Client: The target is the fetuin-A-type cystatin domain of mouse alpha-2-HS-glycoprotein.

Target sequence: KLCPRCPLLTPFNDTNVVHTVNTALAAFNTQNNGTYFKLVEISRAQNVPLPVSTLVEFVIAATDCTAKEVTDPAKCNLLAEKQHGFCKANLMHNLGGEEVSVACKLF

Starting antibody Fv: VH: QVQLVQSGAEVKKPGASVKVSCKGSGYTFTDYSMHWVRQAPGQRLEWIGEIDPDWGFPKYNQKFKGRVTLTVDISASTAYMELSSLRSEDTAVYYCARLTYDGAFDIWGQGTLVTVSS VL: DVVMTQSPLSLPVTPGEPASISCRSSQSLLYKEGYSILNWYLQKPGQSPQLLIYGASNRFSGVPDRFSGSGSGTDFTLKISRVEAEDVGVYYCMQDIQFPITFGQGTKVEIK

A model of the two together, with the target as the first chain:
Amino acid sequence: KLCPRCPLLTPFNDTNVVHTVNTALAAFNTQNNGTYFKLVEISRAQNVPLPVSTLVEFVIAATDCTAKEVTDPAKCNLLAEKQHGFCKANLMHNLGGEEVSVACKLF
Amino acid sequence: QVQLVQSGAEVKKPGASVKVSCKGSGYTFTDYSMHWVRQAPGQRLEWIGEIDPDWGFPKYNQKFKGRVTLTVDISASTAYMELSSLRSEDTAVYYCARLTYDGAFDIWGQGTLVTVSS
Amino acid sequence: DVVMTQSPLSLPVTPGEPASISCRSSQSLLYKEGYSILNWYLQKPGQSPQLLIYGASNRFSGVPDRFSGSGSGTDFTLKISRVEAEDVGVYYCMQDIQFPITFGQGTKVEIK
Repeated sequence: KLCPRCPLLTPFNDTNVVHTVNTALAAFNTQNNGTYFKLVEISRAQNVPLPVSTLVEFVIAATDCTAKEVTDPAKCNLLAEKQHGFCKANLMHNLGGEEVSVACKLF
Repeated sequence: QVQLVQSGAEVKKPGASVKVSCKGSGYTFTDYSMHWVRQAPGQRLEWIGEIDPDWGFPKYNQKFKGRVTLTVDISASTAYMELSSLRSEDTAVYYCARLTYDGAFDIWGQGTLVTVSS
Repeated sequence: DVVMTQSPLSLPVTPGEPASISCRSSQSLLYKEGYSILNWYLQKPGQSPQLLIYGASNRFSGVPDRFSGSGSGTDFTLKISRVEAEDVGVYYCMQDIQFPITFGQGTKVEIK
């Protein structure tokens, strides 16, 4: 009955899922020194018991803000002909804290 | 039948790189993470790292200090391990193995001998 | 890293006699409910390793019932009730509770 490495489909409102998406998107916006992107939707989420981790897929879209200049993300508006991205992210828990990896493909 | 078939033996000089392939067949390639393990002559088995073919995000044994890169080609059901800046102590048989949900390597490739010599 | 220590490192056996191999881990391998993530492999001469036991005591499909595993936490044992000629090779324990995955030194079983 025990399955240490089984992926567990996880609701999109799960605290770990939301945290993972927010952490990954922040990391992407920091790496992508240009347009600021916002979350559009989460499309897949799972928790893995060992190693303790959360895996997410989500869609992002470009806004009228730049990542370097944004102070209030709520005021950034999606662009009319917006560039979208499809992202995968992994947040893994270890002794030193959290380790996030994110990879996005832009269209 | 489920099997993992690896590329053939390699002879390399110090400082070069080697890329070993591992083709899975008889199962859904994306259902299992792929791991790499090596065995130097007379030594114990040593874990190199893993990659999830579905999600990606390889994990590496720190002992290789960024010299290893794990990738997959899902359309070819093939995993790859590239080891750079080769040293004589990298001479070993390199295995791929899939990890079950119970945390065990149930299927192993046949092994690829990599010899590093001047 | 979790250090895995096997004993003995060399085990000459007479066919038909029992054999026992010990594996000790530097940290607990207990996941939950008595389940320890400890595996045993046999590497026969010239071959890849093959899985014998997973979860400390679960025999893998096709493995003869003369092989049994026991133990929990940090101390584990593989037993062969009656050694056969085909059982020669190097036996390894492995932990998979945390990365990096680590193996014991190996126990070479050979016919004396």

Consultant: All the structures and binding effects discussed here are computed predictions, not measurements.

Client: Numbering sequentially along each chain, the first round is heavy-chain p.Asp52Asn/p.Thr100Asn. Would it be worth keeping?

Consultant: Yes, predicted binding improves slightly, so both mutations carry forward. Position 52 in CDR-H2 has no stable target contact before or after, and position 100 in CDR-H3 still only grazes target Arg5. Light-chain Ile37 and Ile97 gain packing against target Leu50, but the mutated residues' own contacts don't explain the gain.

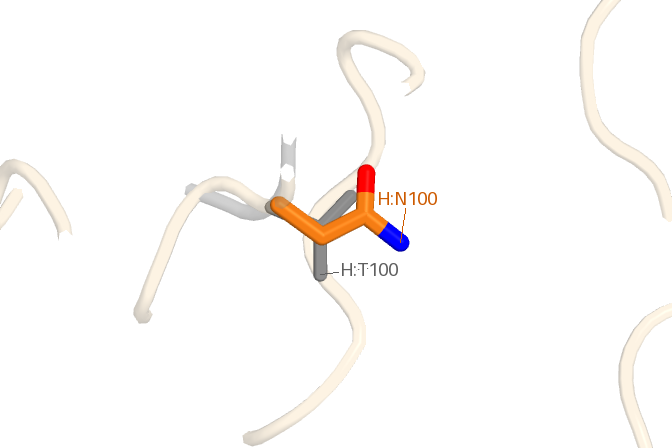
Heavy-chain p.Thr100Asn has no target residue near enough to draw; close-ups show old side chains in gray, new ones in orange and target residues in blue. Here and below, any dashes link polar atoms that lie close in one sampled model; only those that persist from model to model count as bonds in the text.

Client: True or false: heavy-chain p.Asn100Asp with light-chain p.Phe99Trp strengthens binding.

Consultant: False; predicted binding is essentially unchanged, and neither is kept. In CDR-L3, the larger Trp99 retains target Pro51 and reaches Met92. Heavy-chain Asp100 still only brushes target Arg5, forming no salt bridge despite its opposite charge.

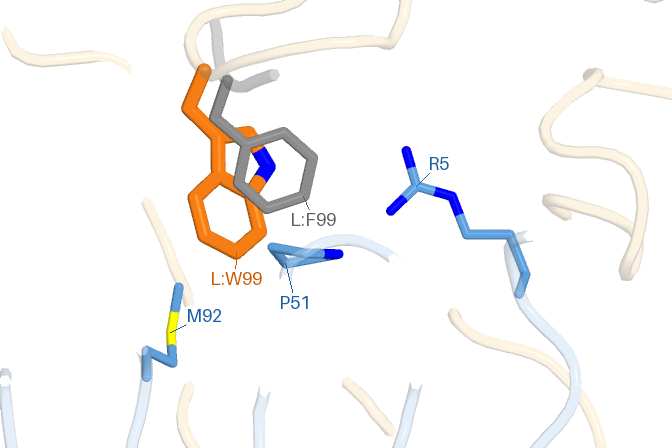
Light-chain p.Phe99Trp with target Arg5, Pro51 and Met92.

Client: Does heavy-chain p.Trp55Phe/p.Phe57Ile/p.Leu99Asp make the binder stick better?

Consultant: No, it makes modelled binding worse. In CDR-H2, Phe55 keeps the tryptophan's packing partners, but Ile57 holds only target Lys88 and Ala89, losing Asn90, Ser101 and Val102. In CDR-H3, Asp99 adds a salt bridge to target Arg5, while light-chain Asp96 loses its backbone hydrogen bond there. Removing a flat ring from the target's strands may outweigh the new charge pairing, though no mutation is isolated.

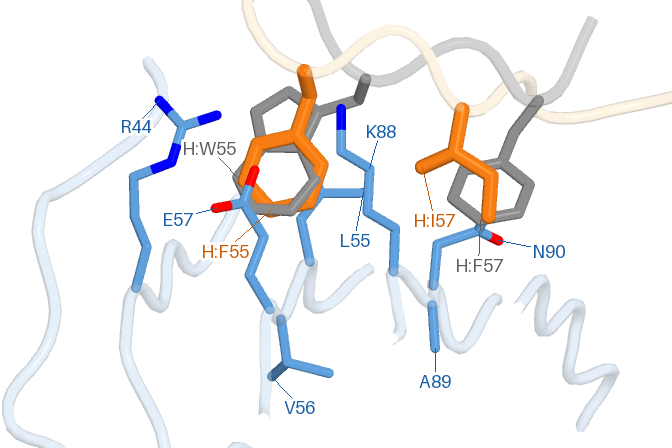
Heavy-chain p.Trp55Phe/p.Phe57Ile with target residues including Arg44, Leu55, Lys88 and Asn90.

Client: Does heavy-chain p.Asp54Glu/p.Gly103Tyr with light-chain p.Asp96Trp weaken binding?

Consultant: Yes, the prediction is far worse, and the binder cannot be placed reliably, so its new contacts are unknown. Beforehand, heavy-chain Asp54 pairs with target Arg44, and light-chain Asp96 pairs with target Arg5, which heavy-chain Gly103 skims. Removing an acid and adding two bulky rings around that arginine could plausibly disrupt the fit.

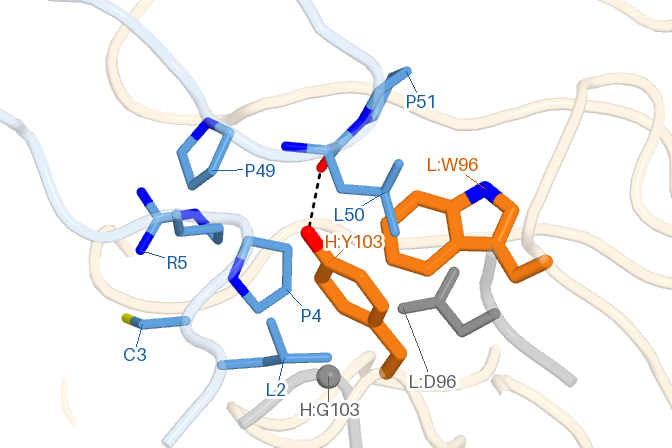
Heavy-chain p.Gly103Tyr and light-chain p.Asp96Trp with target Leu2 through Arg5 and Pro49 through Pro51.

Client: If heavy-chain p.Tyr101Lys were adopted, would it be worth keeping?

Consultant: Not especially; computed binding barely changes, so tyrosine stays. This CDR-H3 residue lies against target Cys3, Cys6 and Pro7, with a backbone-to-backbone hydrogen bond to Arg5. Lysine keeps only the cysteine contacts. Either the others matter little, or gains elsewhere compensate, such as a salt bridge from heavy-chain Lys59 to target Glu99.

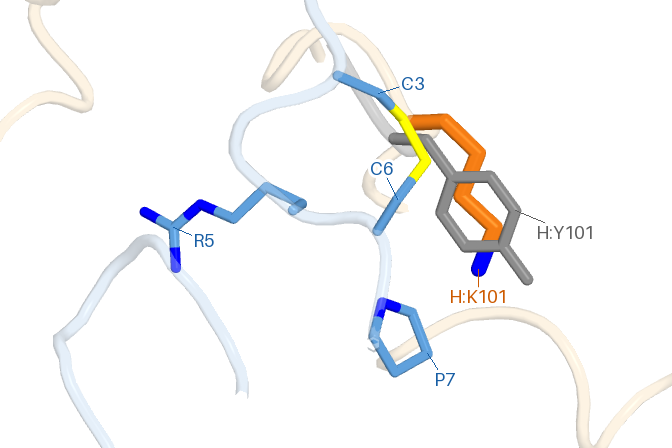
Heavy-chain p.Tyr101Lys with target Cys3, Arg5, Cys6 and Pro7.

Client: True or false: heavy-chain p.Lys59Asn strengthens binding.

Consultant: False; predicted binding gets weaker. Both residues meet target Met92 from CDR-H2, so the direct contact doesn't explain it. Elsewhere, heavy-chain Asp54 loses its backbone hydrogen bond to target Lys88, and heavy-chain Lys65 pairs with target Glu99. With that acid nearby, a long, positive side chain may suit position 59 better than a short amide.

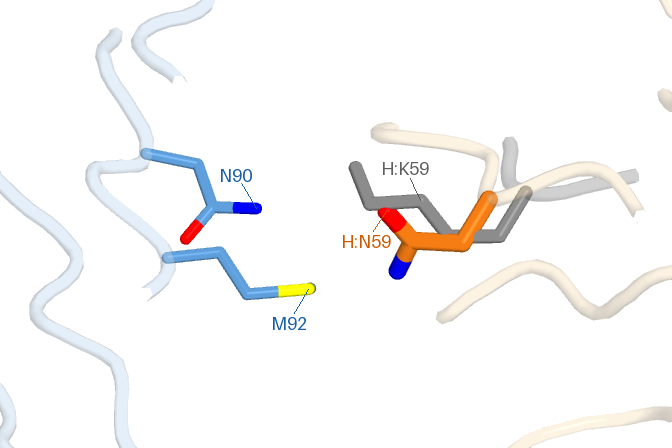
Heavy-chain p.Lys59Asn with target Asn90 and Met92.

Client: Does heavy-chain p.Pro53Ile/p.Tyr101Trp with light-chain p.Glu33Asn make the binder stick better?

Consultant: No, modelled binding is slightly worse. Heavy-chain position 53 has no lasting contact either way, and Trp101 keeps the tyrosine's contacts while adding packing against target Arg5. In CDR-L1, the shorter Asn33 almost lets go of target Leu2. That loss, or removing a loop-stiffening proline, might be responsible.

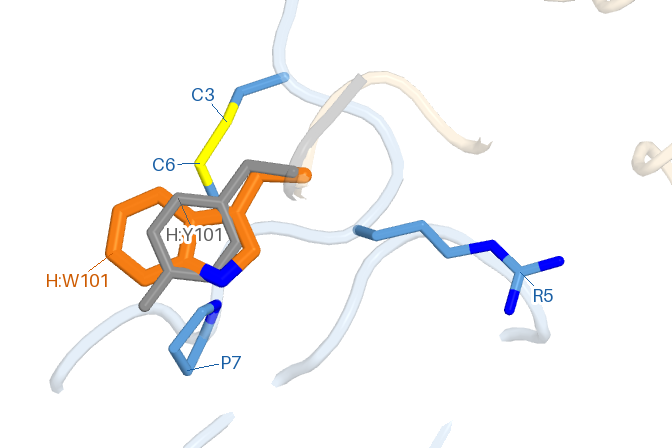
Heavy-chain p.Tyr101Trp with target Cys3, Arg5, Cys6 and Pro7.

Client: Does light-chain p.Phe99Tyr weaken binding?

Consultant: No, it slightly strengthens predicted binding and joins the best design so far. Tyrosine keeps a ring against target Pro51, a favorable pairing for proline, and extends to Met92. Tryptophan also reaches Met92 without a gain, albeit alongside another mutation, so tyrosine's shape or hydroxyl may matter more than reach alone.

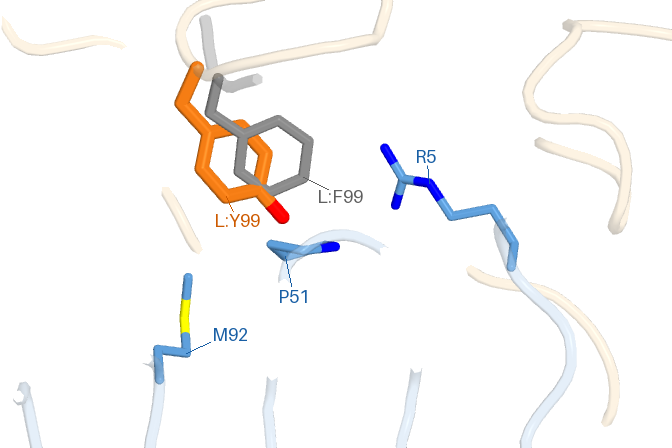
Light-chain p.Phe99Tyr with target Arg5, Pro51 and Met92.

Client: Would light-chain p.Phe60Ala be worth keeping for binding purposes?

Consultant: Not especially; expected binding barely moves, and the best design so far stands. Neither residue at this CDR-L2 position makes a stable target contact, which probably explains why the ring is dispensable.

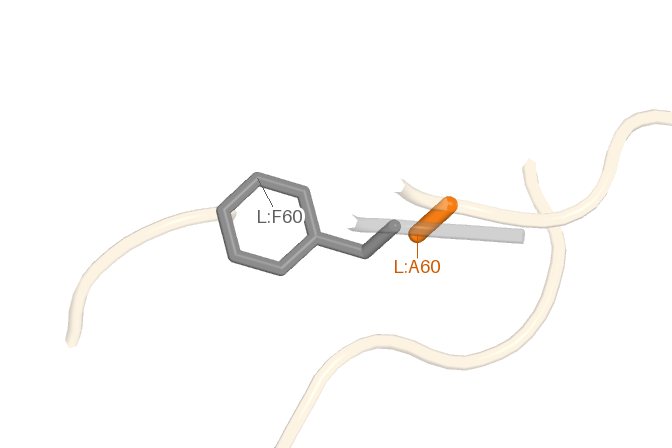
Light-chain p.Phe60Ala, with no target residue close enough to show.

Client: True or false: heavy-chain p.Asn100Glu strengthens binding.

Consultant: False; computed binding is essentially unchanged, so asparagine remains. Glutamate only grazes target Arg5, as threonine, asparagine and aspartate do. This position seems poorly placed to pair with the arginine, even with a longer acid.

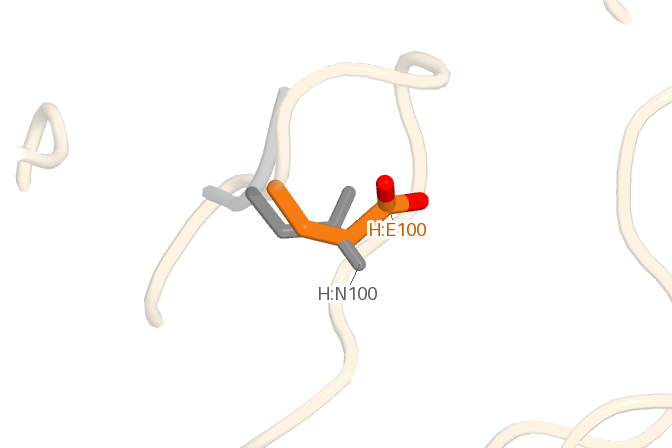
Heavy-chain p.Asn100Glu, with no target residue close enough to show.

Client: In your view, does light-chain p.Ile37Leu make the binder stick better?

Consultant: No, predicted binding stays roughly level, and isoleucine stays too. From CDR-L1, it touches target Pro4 and Leu50, whereas leucine keeps only Pro4. Heavy-chain Trp55 meanwhile gains a hydrogen bond to target Gln46. Either hydrophobic side chain appears adequate beside the proline.

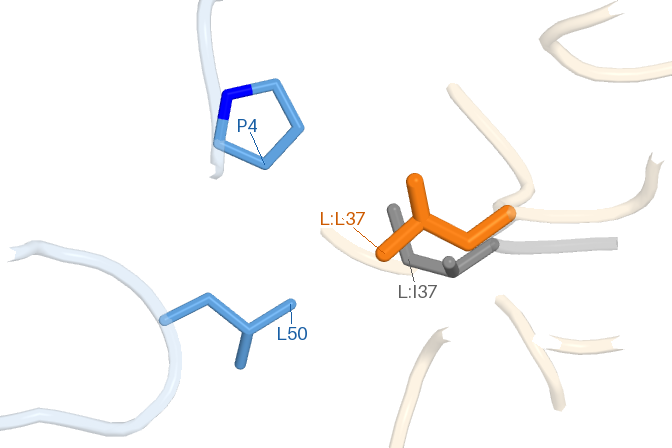
Light-chain p.Ile37Leu with target Pro4 and Leu50.

Client: Does heavy-chain p.Asp54Arg/p.Tyr101Gly with light-chain p.Asp96Ser weaken binding?

Consultant: Yes, by a large predicted margin. Heavy-chain Arg54 puts a positive charge beside target Arg44, where aspartate forms a salt bridge, although it finds target Glu57 instead. Heavy-chain Gly101 keeps the backbone bond to target Arg5 but loses the ring's packing. Light-chain Ser96 trades the salt bridge with that arginine for a backbone hydrogen bond. Losing both acid-arginine pairs is a likely cause, but this round cannot apportion the damage.

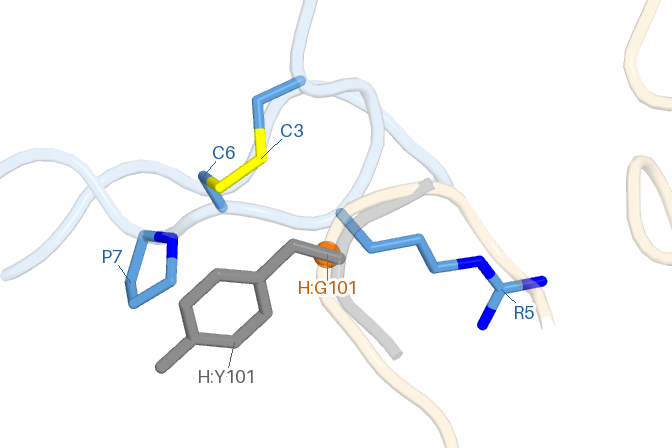
Heavy-chain p.Tyr101Gly with target Cys3, Arg5, Cys6 and Pro7.

Client: If heavy-chain p.Tyr101Asp/p.Gly103Asp with light-chain p.Asp96Ser were adopted, would it be worth keeping?

Consultant: No, modelled binding declines. Heavy-chain Asp101 keeps target Cys3 and Cys6 but loses Pro7 and the backbone bond to Arg5. Heavy-chain Asp103 gains a salt bridge to that arginine as light-chain Ser96 gives one up. This suggests that where the acid sits matters, though the change at 101 may contribute.

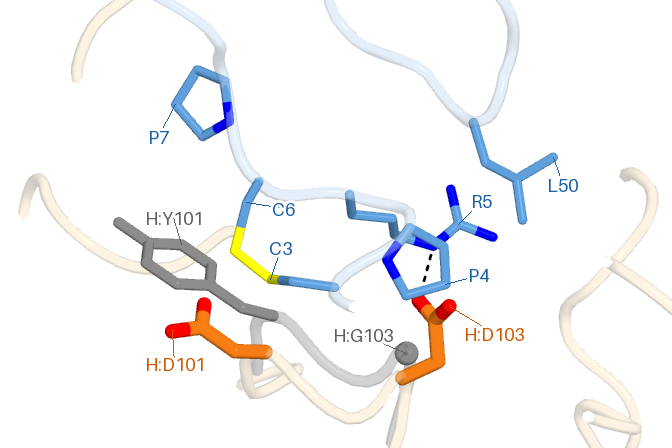
Heavy-chain p.Tyr101Asp/p.Gly103Asp with target Cys3 through Pro7 and Leu50.

Client: True or false: heavy-chain p.Pro58Thr with light-chain p.Phe60Ala/p.Ile101Tyr strengthens binding.

Consultant: True, predicted binding improves, and all three carry forward. In CDR-L3, Ile101 has no stable contact, whereas the longer, polar Tyr101 hydrogen-bonds to target Arg5. The other two positions stay off the target. Elsewhere, heavy-chain Trp55 gains a hydrogen bond to target Gln46. The new arginine contact is an appealing explanation, as p.Phe60Ala alone is neutral, but p.Pro58Thr could also help by relaxing CDR-H2.

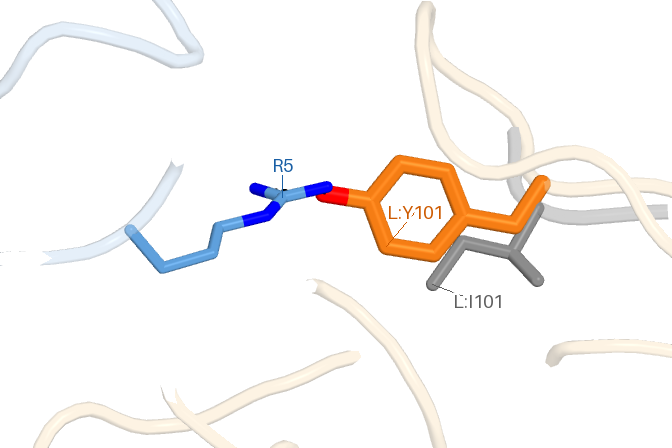
Light-chain p.Ile101Tyr with target Arg5.

Client: Does heavy-chain p.Tyr101Gly on its own make the binder stick better?

Consultant: No, computed binding stays about where it is, so tyrosine is retained. Glycine loses the packing against target Cys3, Cys6 and Pro7 while preserving the backbone bond to Arg5. Together with the lysine result, this suggests the ring adds little, and points to the two lost aspartates in the earlier round containing this mutation.

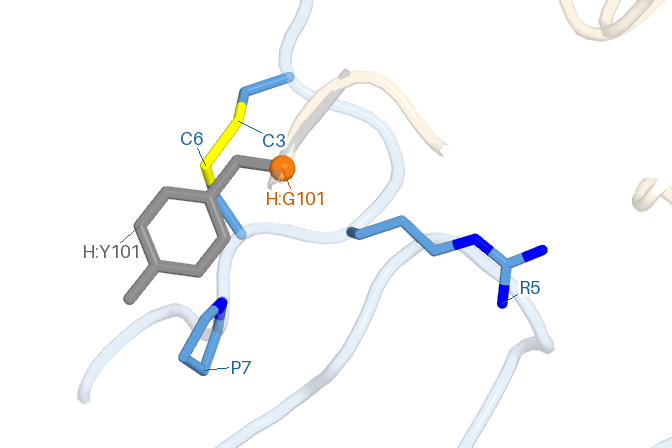
Heavy-chain p.Tyr101Gly with target Cys3, Arg5, Cys6 and Pro7.

Client: Does heavy-chain p.Gly103Gln weaken binding?

Consultant: No, predicted binding looks unaffected, and the mutation is not kept. Glycine skims target Arg5, while glutamine makes no lasting contact. Heavy-chain Asp102 gains a salt bridge to target Lys1, perhaps offsetting the contacts that heavy-chain Asp54 and Trp55 lose with target Lys88.

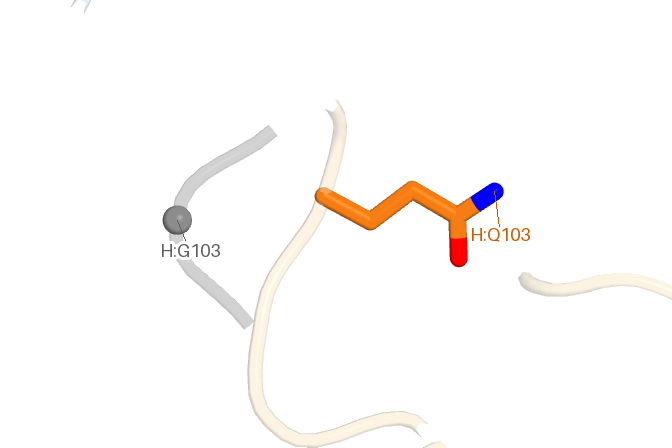
Heavy-chain p.Gly103Gln, with the old binder overlaid on the new pose and no target residue near enough to draw.

Client: Which design is best overall?

Consultant: The one carrying heavy-chain p.Asp52Asn/p.Pro58Thr/p.Thr100Asn and light-chain p.Phe60Ala/p.Phe99Tyr/p.Ile101Tyr. It is predicted to bind far better than the starting design, with a confidently modelled interface.

Its sequence is: VH: QVQLVQSGAEVKKPGASVKVSCKGSGYTFTDYSMHWVRQAPGQRLEWIGEINPDWGFTKYNQKFKGRVTLTVDISASTAYMELSSLRSEDTAVYYCARLNYDGAFDIWGQGTLVTVSS VL: DVVMTQSPLSLPVTPGEPASISCRSSQSLLYKEGYSILNWYLQKPGQSPQLLIYGASNRASGVPDRFSGSGSGTDFTLKISRVEAEDVGVYYCMQDIQYPYTFGQGTKVEIK

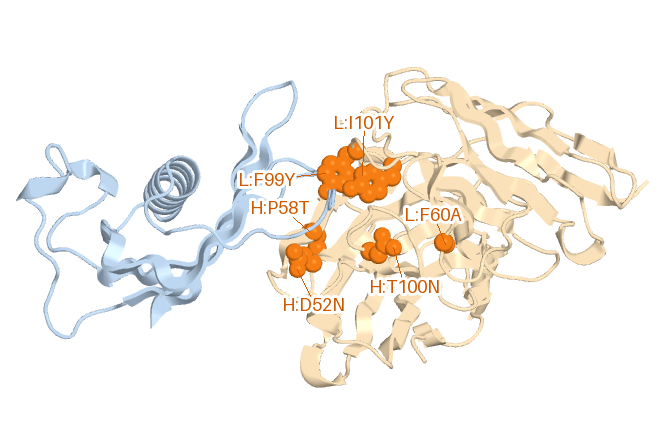
The whole final complex, with the target pale blue, the binder pale orange and side chains that differ from the start as orange spheres.

Client: What does this target want from a binder?

Consultant: The predictions favor well-placed acids facing two target arginines: light-chain Asp96 at Arg5 and heavy-chain Asp54 at Arg44. Every round replacing either fares worse, although neither is changed alone. Around target Arg5, they also favor a hydrogen-bonding tyrosine at light-chain 101, introduced with other mutations, alongside packing from heavy-chain Leu99.

On the target's strands, the favored design lays down the aromatic rings of heavy-chain Trp55 and Phe57, and heavy-chain Lys59 pairs with target Glu99. On the target's loops, light-chain Tyr31, Tyr35 and Ile37 cover the nonpolar Leu2, Pro4 and Leu50, and tyrosine is slightly preferred at light-chain 99, against target Pro51.

Heavy-chain 100, 101 and 103 and light-chain 37 and 60 tolerate the single mutations tried. The predictions argue against shortening heavy-chain Lys59 to asparagine and, from combined mutations, against trimming the CDR-H2 aromatics, placing a positive charge by target Arg44, crowding target Arg5 with bulky rings at the expense of its acid partner, or moving that acid elsewhere.